Interviewer: The target is glutathione synthetase from Rotaria: MLGAHVMTTPWSTAPLALDSSRSSIRYVVNLAWGYHTAADRWEAWLRAWPKDAILINSPPLLLWNTRKTYLKELEKAGIPIVPTLYVEDINEKTLVDAAAHFATADLIVKPQVSASGFNMLRILVGNSDFASSPRSVSVTTALNELIRLGIAHSAAMIQPFMPNVVREGELSLLLFDGQLSHAVRKIASTDDYRVQHEHGGITTAVDQPSAEMLELAHASLAICPETPVYARIDMIRNHLTGRLSIMELELIEPDLFWKHALDGGMRFARAILQVRSQN

The starting minibinder is: MSSSSSNEQFLALLRVFLLIMKQILQQALKERDDDSDADDRARDRMILERLDELMEEVRRAMDNDGDISDEEIERLKAKFEEVEEEFERQIGRR

Designer: All structures and binding changes here are computed from modelled interfaces, not measured.

Interviewer: The first round is L19E. What does that leucine touch, and what happens?

Designer: Leu19, in binder helix 1, rests against the target's Met266. Predicted affinity decreases, and the mutation is dropped. The variant has no reliably modelled placement, but a charged glutamate is probably a poor partner for nonpolar methionine.

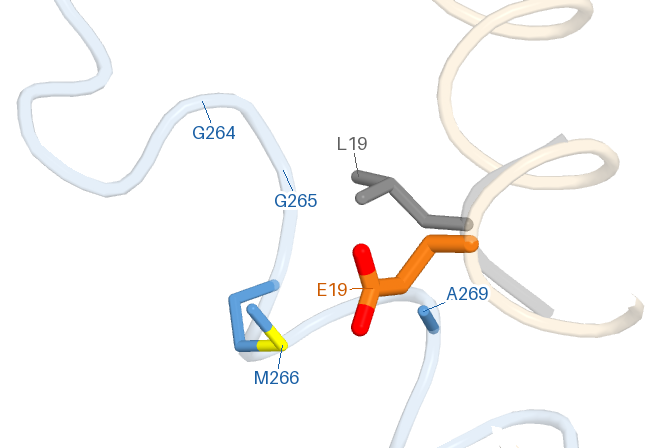
L19E near target Gly265, Met266 and Ala269, with the old side chain gray, the new one orange and target residues blue. Only one of the repeated predictions is pictured each time, with dashes for its possible hydrogen bonds; a bond that most other predictions lack is treated as absent in the text.

Interviewer: What about M1I+I20W?

Designer: The binder's Met1, in a loop, grazes target Trp33, while Ile20 in helix 1 sits against target Ala269, Ile272 and Leu273. The pair is predicted to bind worse and is discarded. Its position on the target is uncertain. Tryptophan may be too bulky for that helical surface, though neither mutation is tested alone.

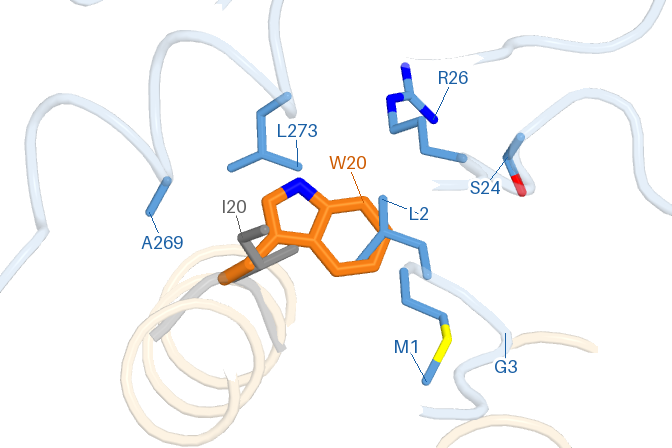
I20W, overlaid on the earlier design's pose, with target residues including Arg26, Ala269 and Leu273.

Interviewer: And F80Q?

Designer: Phe80, in binder helix 3, only brushes target Ala4. The predicted effect is negative, so the starting design remains the parent sequence. No dependable bound arrangement emerges, and so faint a contact hardly explains the loss. Perhaps the ring supports the binder's own fold.

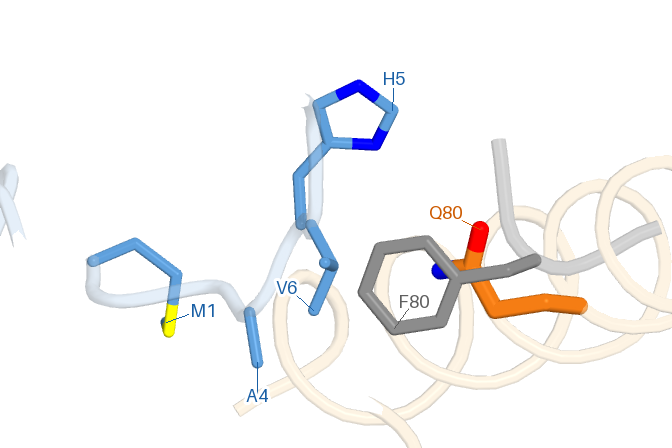
F80Q beside target Ala4, His5 and Val6.

Interviewer: How does S6R+D44M fare?

Designer: Neither Ser6 in binder helix 1 nor Asp44 in helix 2 touches the target consistently. Predicted binding is improved, and both mutations enter the parent sequence. Arg6 now lies against target Trp33, while Met44 has no lasting contact. The binder also shifts: its Gln23 meets target Met266, and its Lys77 and Glu84 hydrogen-bond to target Thr8 and His5, respectively. A long side chain reaching the tryptophan ring could help, but the credit cannot be divided between the mutations.

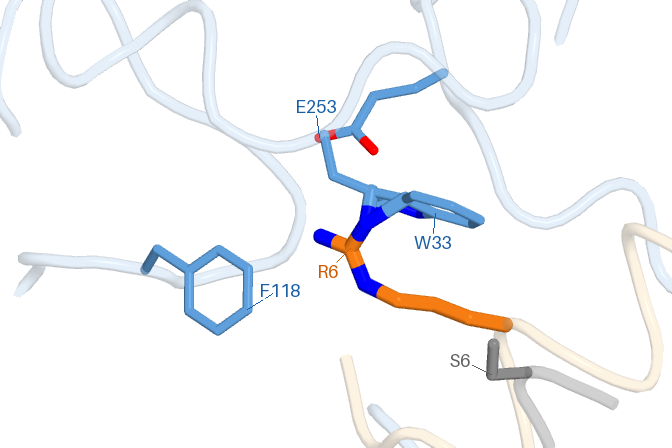
S6R with target Trp33, Phe118 and Glu253.

Interviewer: What happens with L13F+V16I?

Designer: Both are in binder helix 1, where Leu13 contacts target Leu31 and Phe268, and Val16 contacts target Trp258, Phe268 and Ala269. Predicted binding is reduced, so neither is kept. Phe13 touches target Val28, Asn30 and Leu31 but not Phe268, and Ile16 adds target Gly265. Meanwhile, binder Phe10 loses target Leu31, and binder Lys77 loses its hydrogen bond. The extra bulk may disturb neighbouring packing, though either mutation could be responsible.

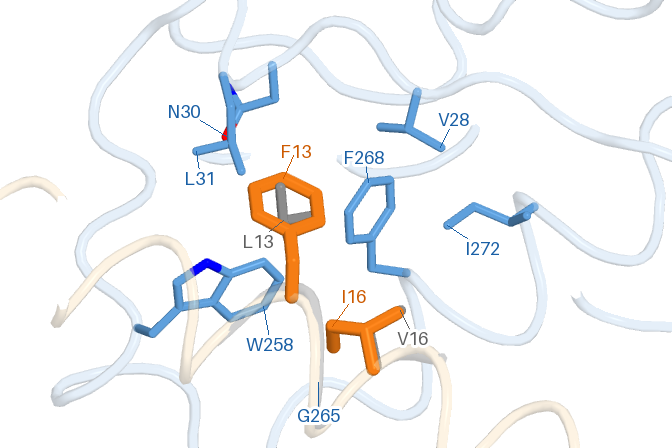
L13F+V16I among target Val28, Leu31, Trp258 and Phe268.

Interviewer: What does Q23L do?

Designer: Gln23, in binder helix 1, lies against target Met266 and Leu273. Predicted affinity increases greatly, and Leu23 joins the parent sequence. It keeps both partners and adds target Arg270. Elsewhere, binder Leu19 gains target Ala269, and binder Leu13 loses target Phe268. Leucine probably suits this greasy patch better than a polar amide, which is costly to strip of water, and it can also lean on the hydrocarbon part of arginine.

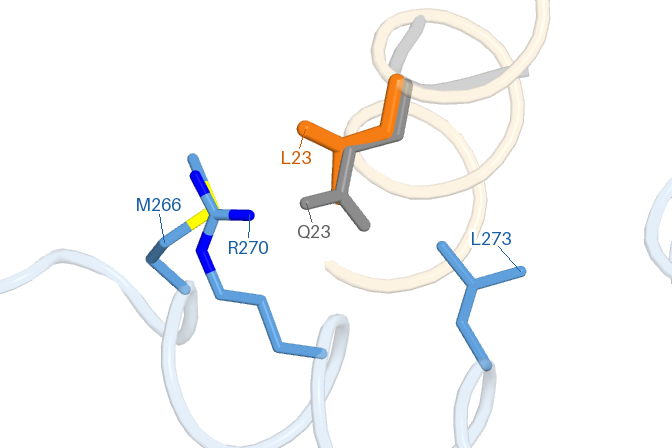
Q23L, with the old binder overlaid on the new pose, beside target Met266, Arg270 and Leu273.

Interviewer: How about R6F?

Designer: Arg6, in binder helix 1, leans on target Trp33. Predicted binding is essentially unchanged, so arginine stays. Phe6 contacts target Leu31 instead, and binder Gln9 loses its own contact with Trp33. One contact may offset the others, which suggests that a positive charge is not essential here.

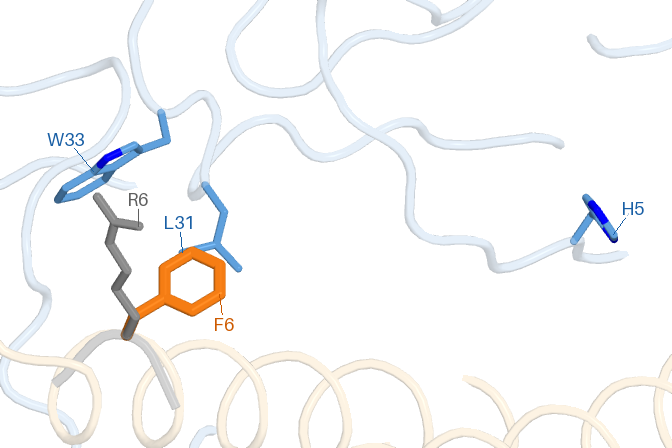
R6F near target His5, Leu31 and Trp33.

Interviewer: And F17K?

Designer: Phe17, in binder helix 1, rests on Val28 in a target loop. The variant is predicted to bind far worse and is set aside. Lys17 touches target Val6 and hydrogen-bonds to its backbone, but the binder moves. Its Glu8 stops packing against target Lys259, and its Gln9 leaves target Trp33 and Asp255. The new hydrogen bond apparently cannot replace a nonpolar contact that helps position the helix.

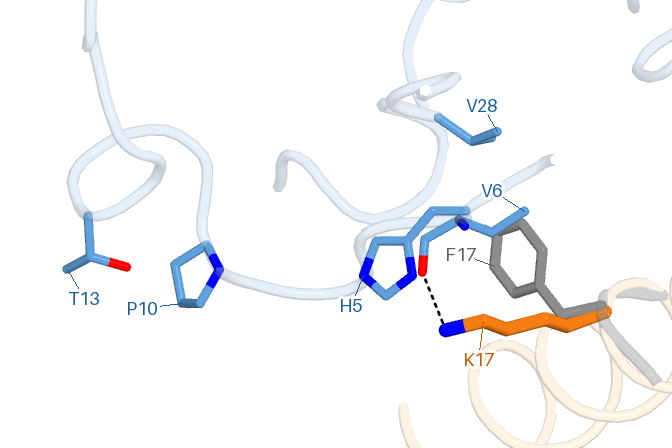
F17K with target Val6, Pro10 and Val28.

Interviewer: What comes of F17Y+E88Y?

Designer: Binder Phe17 again starts on target Val28, while Glu88 in helix 3 has no persistent partner on the target. The predicted effect is strongly negative, and the parent sequence stands. Neither tyrosine makes a stable contact, the binder shifts, and its Glu8 and Gln9 lose the same contacts as in the previous round. That resemblance suggests position 17 dislikes polar groups, even a hydroxyl, although E88Y may contribute.

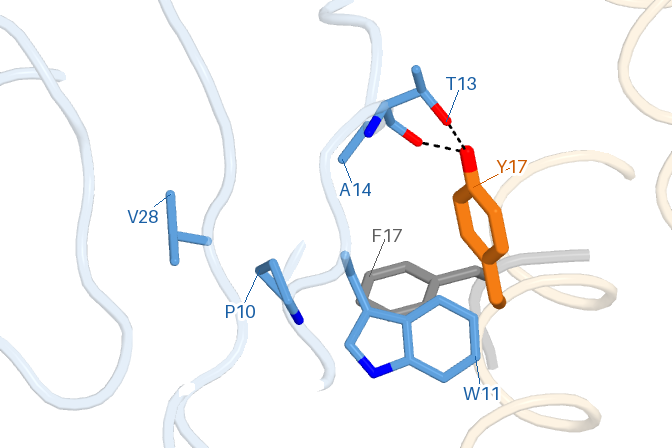
F17Y near target Pro10, Trp11 and Val28.

Interviewer: Where does E84Q lead?

Designer: In the current parent sequence, Glu84 in helix 3 no longer holds a steady target contact. Predicted affinity stays about level, and the mutation is not adopted. Gln84 touches target His5 and Val6 and hydrogen-bonds to the Val6 backbone, while binder Glu8 loses its packing against target Lys259. The gains may be weak, or cancelled by that loss.

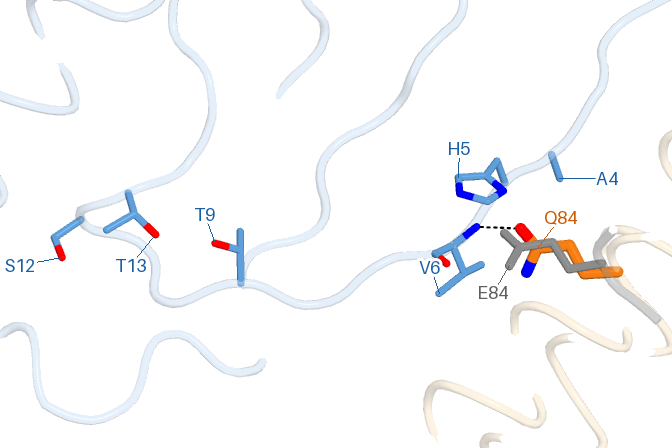
E84Q beside target Ala4, His5 and Val6.

Interviewer: And the pair G66D+E84N?

Designer: Gly66, in a binder loop, skims target Lys259, and binder Glu84 has no regular contact. The predicted effect is neutral, so neither is retained. Neither new residue engages the target steadily, and binder Leu19 loses target Ala269. Both mutated positions seem peripheral to the interface.

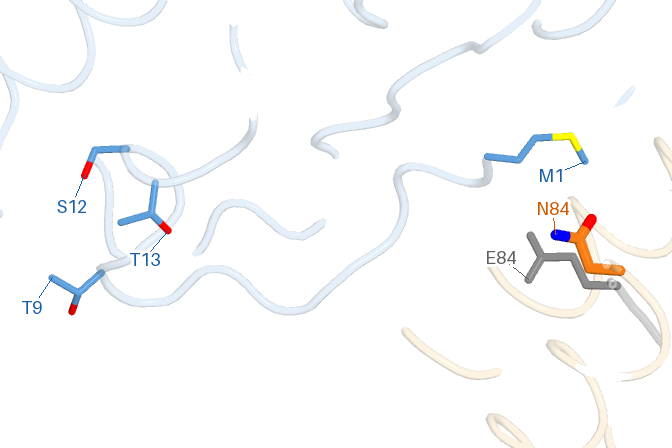
E84N with target Thr9, Ser12 and Thr13.

Interviewer: What is the result of Q9W?

Designer: Gln9, in binder helix 1, contacts the target loop residues Trp33 and Asp255. Predicted affinity decreases sharply, so glutamine stays. Trp9 reaches target Leu31, Trp33, Leu256 and Phe268 but gives up Asp255. Binder Leu13 and Phe17 pick up target Val29, while binder Glu8, Phe17 and Leu19 lose their packing against target Lys259, Val28 and Ala269, respectively. The large ring probably makes its own contacts at the expense of the fit along the helix.

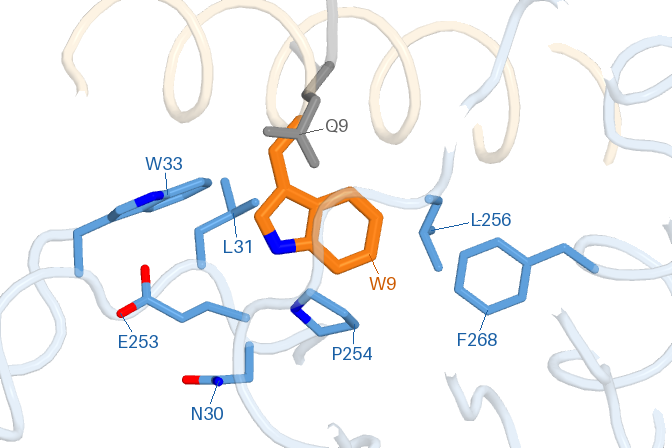
Q9W among target Leu31, Trp33, Leu256 and Phe268.

Interviewer: How does G66D+E84S compare with the parent sequence?

Designer: As before, the binder's loop Gly66 just grazes target Lys259, and Glu84 in helix 3 lacks a steady partner. The variant is predicted to bind about equally well and is not carried forward. Neither Asp66 nor Ser84 settles against the target. With glutamine, asparagine and serine all tolerated, position 84 appears to matter little.

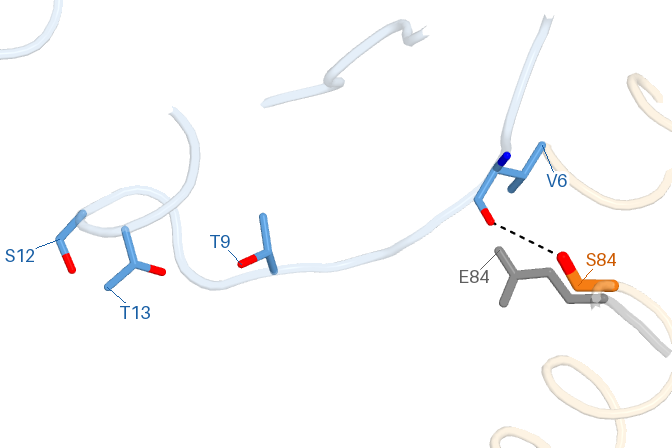
E84S near target Val6, Thr9 and Ser12.

Interviewer: What about A12G?

Designer: Ala12, in binder helix 1, presses against target Trp258. The predicted effect is positive, and Gly12 enters the parent sequence. Glycine itself scarcely reaches Trp258, but the binder resettles, and Met62 from helix 2 now meets that ring. Binder Leu13 gains target Val28, and binder Val16 gains target Gly265, while binder Leu19 loses target Ala269. Glycine usually destabilizes helices, but removing the methyl group here may make room for a better fit around the tryptophan.

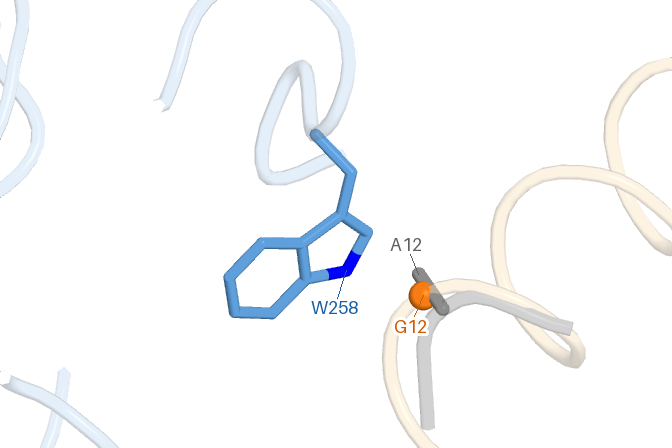
A12G beside target Trp258.

Interviewer: And S5A+R94Q?

Designer: Ser5, in binder helix 1, lightly touches target Asp255, and Arg94, in the binder's terminal loop, has no sustained contact. Predicted binding is about the same, so the parent sequence is kept. Neither replacement holds a target contact, although binder Gln9 gains hydrogen bonds to the backbone of target Pro254 and Leu256. The contacts don't explain why those bonds bring no benefit.

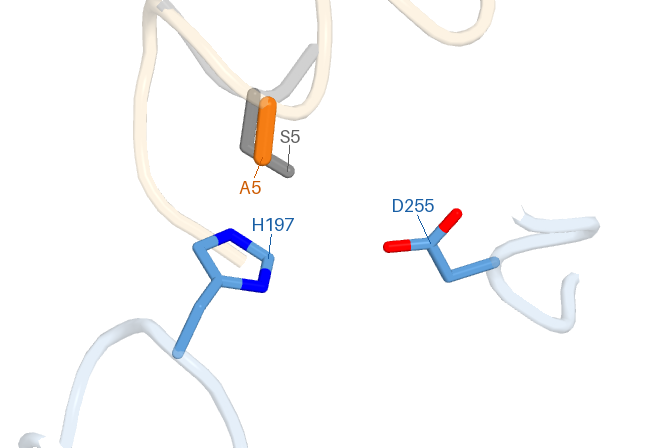
S5A with target His197 and Asp255.

Interviewer: Which design is best overall?

Designer: The one carrying S6R+A12G+Q23L+D44M, which is predicted to bind far better than the start and has a confidently modelled interface. Its sequence is: MSSSSRNEQFLGLLRVFLLIMKLILQQALKERDDDSDADDRARMRMILERLDELMEEVRRAMDNDGDISDEEIERLKAKFEEVEEEFERQIGRR

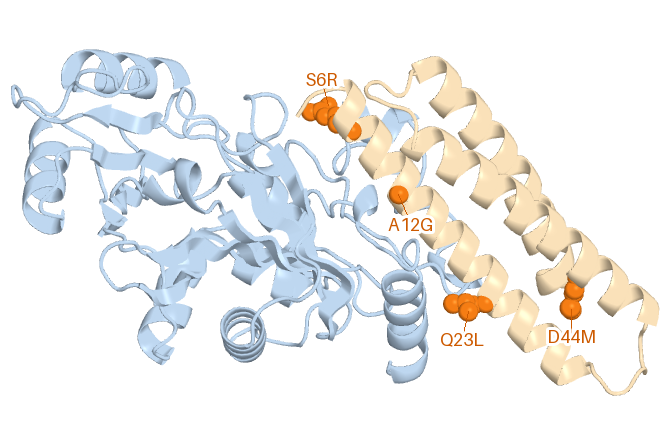
The whole final complex, with the target pale blue, the binder pale orange and side chains that differ from the start as orange spheres.

Interviewer: So what does this target want from a binder?

Designer: The predictions favor a helix with a nonpolar face fitted to the target's helical patch. Binder Val16 meets target Trp258, Phe268 and Ala269, while binder Leu19, Ile20, Leu23 and Ile24 together cover target Met266, Ile272 and Leu273. Medium aliphatic side chains suit this stretch, with the clearest gain from leucine at 23. Glycine is favored over alanine at 12, with binder Met62 covering target Trp258.

Along the target's loops, binder Phe10, Leu13 and Phe17 supply nonpolar partners for Val28 and Leu31. Polar residues line the edge: binder Arg6 and Gln9 lie against target Trp33, Gln9 also meets target Asp255, and binder Glu8 forms a salt bridge with target Lys259. Binder positions 5, 66, 84 and 94 tolerate the substitutions tried, and position 6 also accepts phenylalanine.

The predictions disfavor a negative charge at 19, a polar side chain at 17, tryptophan at 9 and glutamine in place of Phe80. Paired mutations also caution against extra bulk at 13, 16 and 20. Above all, they favor side chains that keep the whole helix seated over those that merely add contacts of their own.